User: The target is the periplasmic amino acid-binding protein of a Pseudomonadota ABC transporter.

Target sequence: MVFSSSVRDSGLSITPARNMSVLFTAPYAHSGVQLAANKDKAAEKINIADYNKRSVTLAVRRGAFTVQTAKKYFPKAKLRQFDDDAQAFQEVLNGNAHAVLASSPKPEQMSIQYNDKLFVPLTERLSRGSEGFAIRHGEFDLLNFFNNWIMLRTEDGWLQERHDYWFKTLDWQDQIAKGQ

Starting binder: DDDDDDDEEEIKRRYQLELQMKATELYRQGKITKKAKQAMKEVVMEKFKGSSNVPSLKFSVDILEDLLKSM

This is the structural model for those sequences.
Amino acid sequence: MVFSSSVRDSGLSITPARNMSVLFTAPYAHSGVQLAANKDKAAEKINIADYNKRSVTLAVRRGAFTVQTAKKYFPKAKLRQFDDDAQAFQEVLNGNAHAVLASSPKPEQMSIQYNDKLFVPLTERLSRGSEGFAIRHGEFDLLNFFNNWIMLRTEDGWLQERHDYWFKTLDWQDQIAKGQ
Amino acid sequence: DDDDDDDEEEIKRRYQLELQMKATELYRQGKITKKAKQAMKEVVMEKFKGSSNVPSLKFSVDILEDLLKSM
């Protein structure tokens, strides 16, 4: 039996593997928390330390993991919580907050959509996770197959190209609108 | 609003079914084993549990389609 599982920073299995040992493949993707920052209000804030100040206001979705991330990395900043991501992003667009924390790829997508107002200031993701497949213990032929696929598609650039197409460009919006 | 959320969940279900049907068709054509078919159906089910937006769904579809072709 094979599962896909999100593994954050520690490599922990999250779900039905409690009754059996599981193996994780090499990662095929990475996740994490990013900032989307206001270009006018936070223009020169390009390092983590720039956002950990009492003069900085950060927006997060109430109840989301990003609240914990903000408290861990930016304990000095003023934290404002909103009912959903859209409200939190709107506060940054309006200039009422310096940045919003959200899970990748939302900050990148929003900075492309609102390129004149938003940017992604940090190259490293916070609260990073790696995505791999969970495979039942003893299924080493399947593990080997998946790891070889991941290696091939990493080395030939296919995984990066598909990621960039869906998350770093908006070219797909025109194609989907045309029924492709 | 609520209609948009429903549409996204239906798109998710449609892709999940399409990928499972592709795995089944590869098995019927003799291109993958029964074990490989079952493994891919389980991977498809798990991959779509948390996905919530069109780019994430499409990236997942690209990955799973290529894996199926490689099996």

How does this minibinder sit?

Expert: Its third helix lies along an aromatic stretch of the target that includes Phe145, Trp149, Trp166 and Trp172, while its second helix reaches target Val2, Tyr28 and Phe133. All structures and outcomes here are computed, and no experiment confirms them.

User: The first trial puts phenylalanine in place of Val43 and leucine in place of both Lys47 and Asp66. What happens?

Expert: Val43 touches target Val2 and Phe133, Lys47 hydrogen-bonds to target Tyr28, and Asp66 bonds with target Trp149 and Arg153. The variant ranks far worse, with no reliable placement. Crowding or lost polar bonds could be responsible.

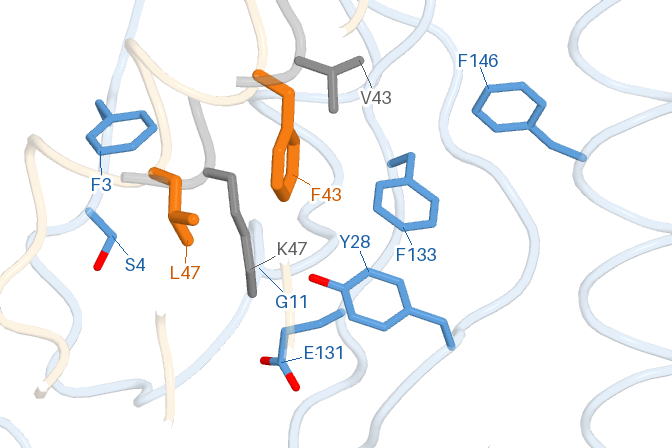
Phenylalanine at 43 and leucine at 47 near target Tyr28 and Phe133, with old side chains gray, new ones orange and target residues blue. Only one of the repeated predictions is pictured each time, with dashes for its possible hydrogen bonds; only those that persist from model to model count as bonds in the text.

User: What about tyrosine in place of Phe59 and threonine in place of Ser70?

Expert: Phe59 nestles among target Arg162, His163, Trp166 and Phe167, and Ser70 meets target Phe145. Binding is predicted to weaken sharply, and the pose becomes uncertain. The pocket may not accept a hydroxyl, though threonine could also contribute.

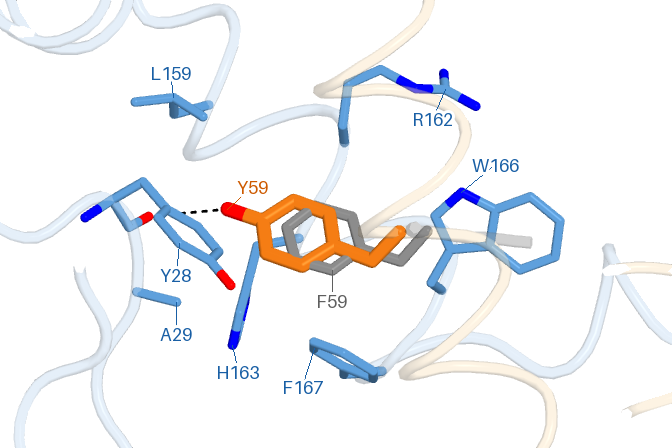
Tyrosine at 59 among target Arg162, His163, Trp166 and Phe167.

User: And valine in place of Ala39 and Ile63, with isoleucine in place of Val54?

Expert: Ala39 grazes target Val2 and Leu142, Val54 rests on target Trp172 and Ile176, and Ile63 contacts target Tyr28, Trp149 and Leu159. This ranks worse. Val39 meets Val2, Ile54 loses Trp172, and Val63 trades Leu159 for Phe133, so looser packing on the third helix may be the cost.

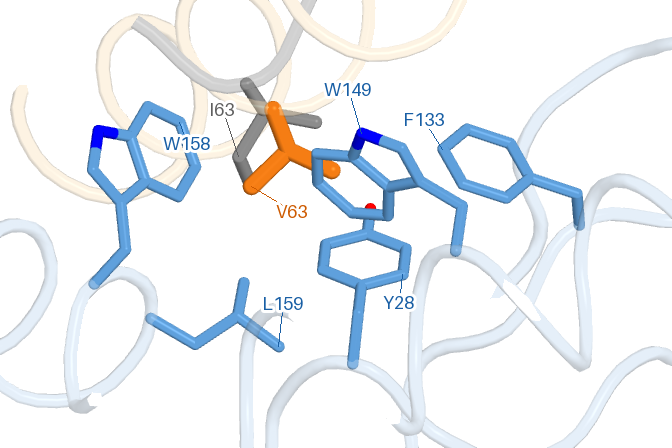
Valine at 63 near target Tyr28, Phe133, Trp149 and Leu159.

User: Leucine in place of Pro55, lysine in place of Phe59 and arginine in place of Asp66?

Expert: Pro55 and Phe59 share target Trp166 and Phe167, while Asp66 pairs with target Arg153. These changes are expected to hurt badly, and no dependable pose emerges. Positive charges in an aromatic pocket and beside an arginine are plausible causes, as is losing proline.

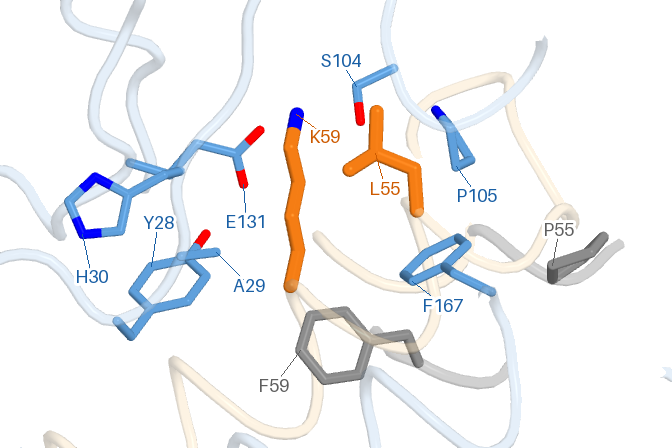
Lysine at 59 and leucine at 55, overlaid on the earlier pose, near target Tyr28, Pro105 and Phe167.

User: Phenylalanine in place of Lys58?

Expert: Lys58 lies against target Trp166 and Ile176. The change is predicted to strengthen binding, making this the incumbent. Phe58 keeps both partners, and its ring probably suits their nonpolar surface better than a charged chain does.

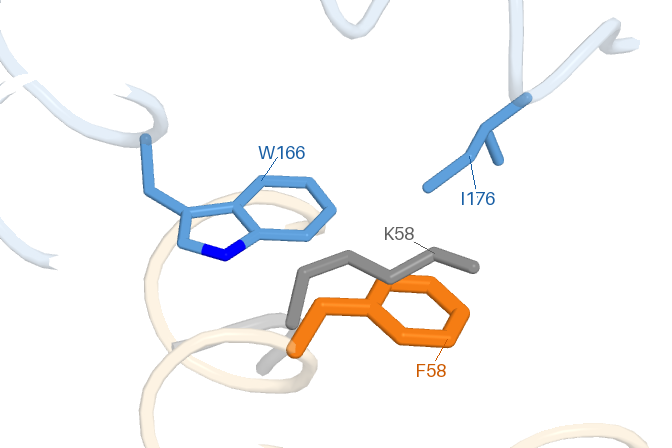
Phenylalanine at 58 beside target Trp166 and Ile176.

User: Lysine in place of Asp4, aspartate in place of Glu42 and glutamate in place of Asp66?

Expert: Asp4 has no stable partner, Glu42 now pairs with target Arg136, and Asp66 holds target Trp149 and Arg153. The variant ranks better, and all three changes carry forward. Both salt bridges survive, the Trp149 hydrogen bond goes, and Lys4 remains unengaged. The pose shifts, bringing binder Ile11 onto target Ile176 and Gly179, which may explain the gain.

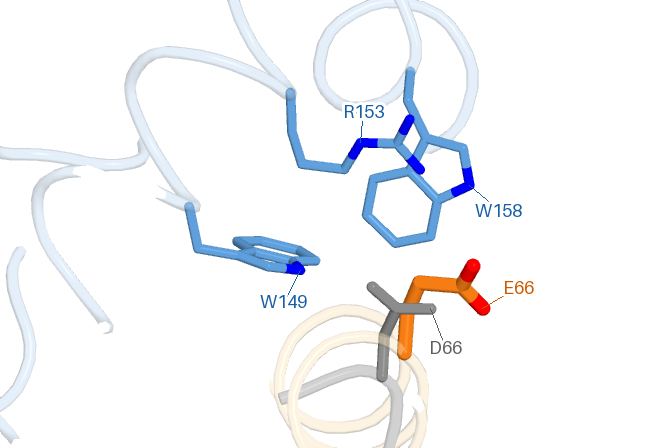
Glutamate at 66 with target Trp149, Arg153 and Trp158.

User: Leucine in place of Val43 and glutamate in place of Asp62?

Expert: Val43 touches target Phe133, and Asp62 bonds with target Arg162 and Trp166. This pair is expected to hurt. Glu62 keeps those bonds and Leu43 adds target Val2, Phe3 and Ser4, but binder Met40 loses target Phe146 and binder Lys47 loses target Tyr28. The larger leucine may displace the second helix.

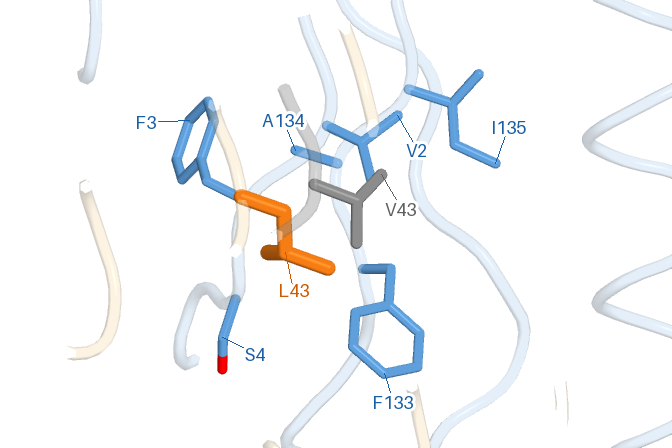
Leucine at 43 near target Val2, Phe3, Ser4 and Phe133.

User: Valine in place of both Lys47 and Asp62?

Expert: Lys47 contacts target Tyr28 and Phe133, and Asp62 has its bonds to target Arg162 and Trp166. Predicted binding strengthens, and this becomes the incumbent. Val47 sits against target Leu12 and Phe133, Val62 against Trp166, and binder Tyr15 gains target Gln180. Burying nonpolar groups instead of charges may outweigh the lost bonds, though neither valine is tested alone.

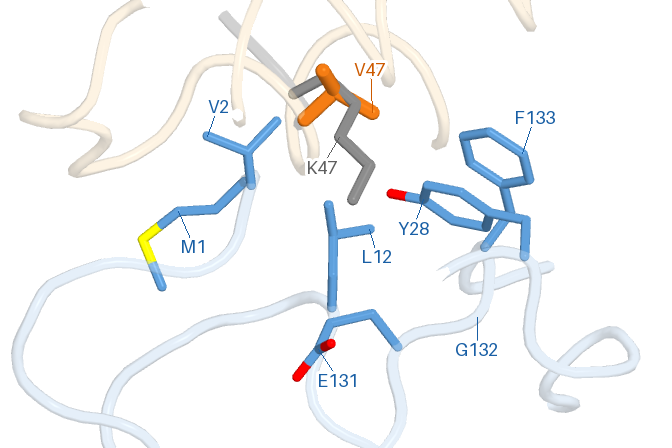
Valine at 47 near target Leu12, Tyr28 and Phe133.

User: Arginine in place of Lys35 and isoleucine in place of Val54?

Expert: Lys35 only brushes target Glu139, and Val54 leans on target Trp172. The ranking is essentially unchanged, so the incumbent stays. Arg35 bonds with Glu139 and the backbone of target His137, and Ile54 adds target Ile176, yet these contacts bring no evident gain.

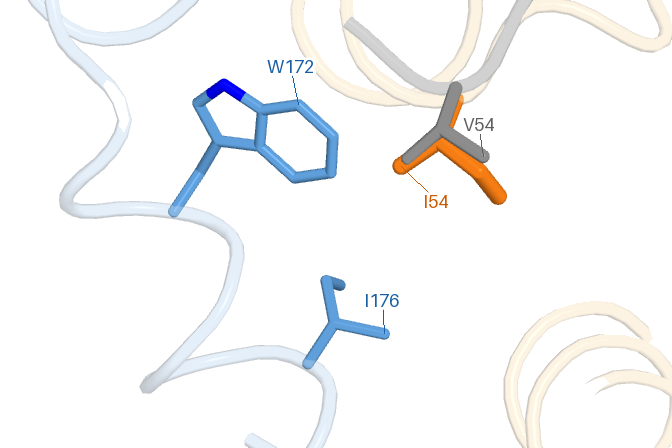
Isoleucine at 54 beside target Trp172 and Ile176.

User: Asparagine in place of Lys35 and tryptophan in place of Ser70?

Expert: Lys35 skims target Glu139, while Ser70 hydrogen-bonds to target Trp149. Predicted binding holds about level, and neither change is kept. Asn35 stays marginal, and Trp70 lies against Trp149 and target Arg153, perhaps just offsetting the lost bond.

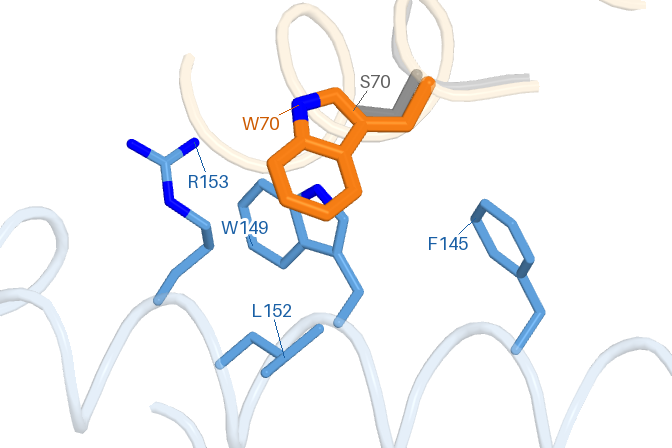
Tryptophan at 70 near target Trp149 and Arg153.

User: Leucine in place of Pro55, by itself?

Expert: Pro55, near the start of the third helix, fits against target Pro105, Trp166 and Trp172. The variant ranks far worse. Leu55 swaps Pro105 for target Phe167, and the binder's first helix loses contacts with target Ile176, Gly179 and Gln180. Proline's compact, rigid ring probably helps seat the binder.

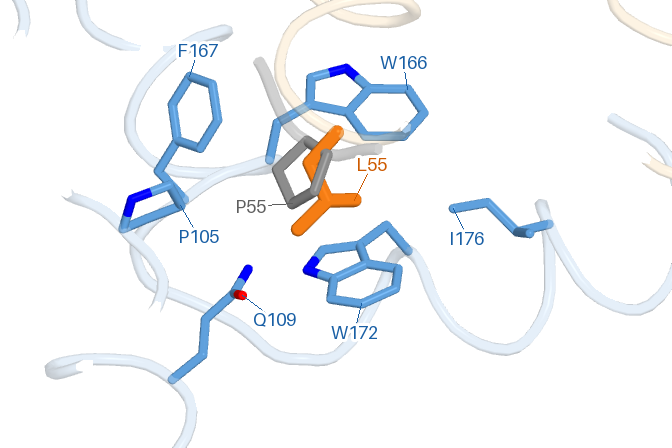
Leucine at 55 among target Pro105, Trp166, Phe167 and Trp172.

User: Tryptophan in place of Lys35, arginine in place of Val47 and leucine in place of Ile63?

Expert: Lys35 is peripheral, Val47 touches target Leu12 and Phe133, and Ile63 is enclosed by target Tyr28, Phe133, Trp149, Trp158 and Leu159. A large loss of binding is predicted, with no trustworthy pose. A bulky charge at 47 or an altered shape at 63 could disrupt that packing.

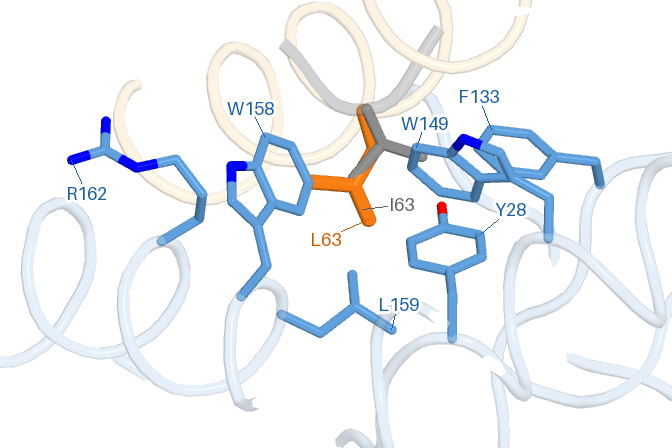
Leucine at 63 among target Tyr28, Phe133, Trp149 and Leu159.

User: Glutamate in place of Arg14, alanine in place of Lys35 and glutamine in place of Glu66?

Expert: Arg14 hydrogen-bonds to the backbone of target Gly179, Lys35 grazes target Glu139, and Glu66 lies on target Trp149 and Trp158. Together these are expected to hurt greatly. Gln66 keeps its partners and Ala35 stays marginal, but Glu14 has no lasting contact, the pose shifts, and binder Ile11 comes away. The first helix may have lost an anchor.

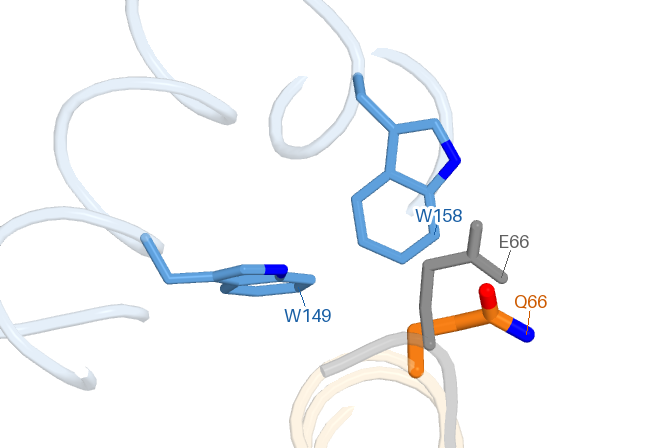
Glutamine at 66 beside target Trp149 and Trp158.

User: Histidine in place of Asn53 and tyrosine in place of Glu66?

Expert: Asn53, in a loop, lightly touches target Ser104 and Pro105, while Glu66 meets target Trp149 and Trp158. This ranks much worse and cannot be placed with confidence. Either ring might crowd its site, but no contacts are available to settle it.

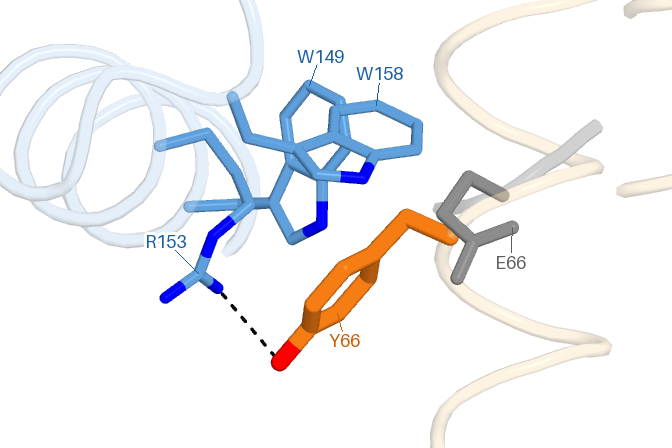
Tyrosine at 66 near target Trp149, Arg153 and Trp158.

User: Asparagine in place of Ala39 and isoleucine in place of Pro55?

Expert: Ala39 sits against target Arg136 and Glu139, and Pro55 against target Pro105, Trp166 and Trp172. Binding is predicted to weaken severely, leaving the pose unresolved. That fits a need for proline, although asparagine may share the blame.

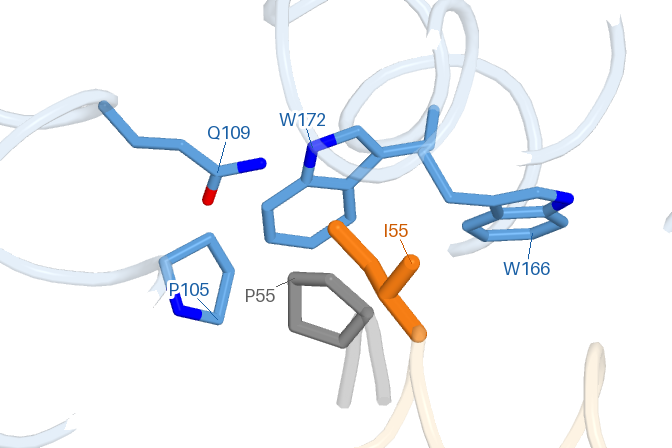
Isoleucine at 55, overlaid on the earlier pose, near target Pro105, Trp166 and Trp172.

User: Which design comes out best overall?

Expert: The incumbent, carrying Lys4, Asp42, Val47, Phe58, Val62 and Glu66, ranks far better than the start and has a confidently predicted interface.

Final binder: DDDKDDDEEEIKRRYQLELQMKATELYRQGKITKKAKQAMKDVVMEVFKGSSNVPSLFFSVVILEELLKSM

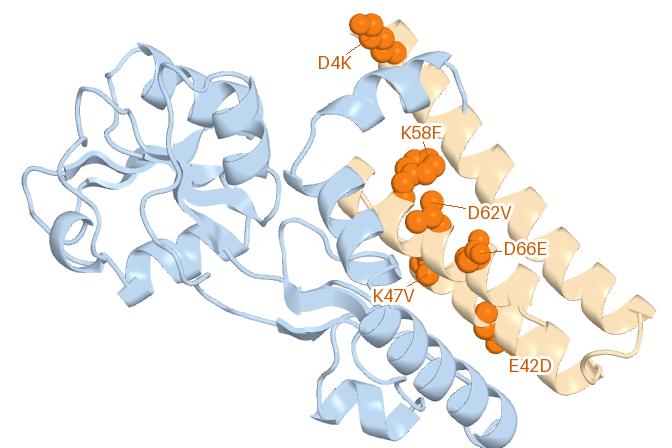
The final complex, with the target pale blue, the binder pale orange and changed side chains as orange spheres.

User: What does this target want from a binder?

Expert: The predictions favor a largely nonpolar third helix: Pro55 against target Trp166 and Trp172, an aromatic ring at 58, and Phe59, Ile63 and Leu67 filling the aromatic stretch. Proline at 55 and phenylalanine at 58 have the clearest support, since those positions are changed alone. Small nonpolar side chains appear to suit 43, 47 and 62.

Around that core, the predictions favor acids at 42, facing target Arg136, and at 66, near target Arg153, plus Ile11, Arg14 and Tyr15 holding the target's C-terminal end. Positions 35 and 70 show some tolerance. Avoid replacing Pro55, and be wary of polar groups at 59, reshaping 63, adding bulk at 43 or removing the charge at 66, though those cautions rest on combined changes.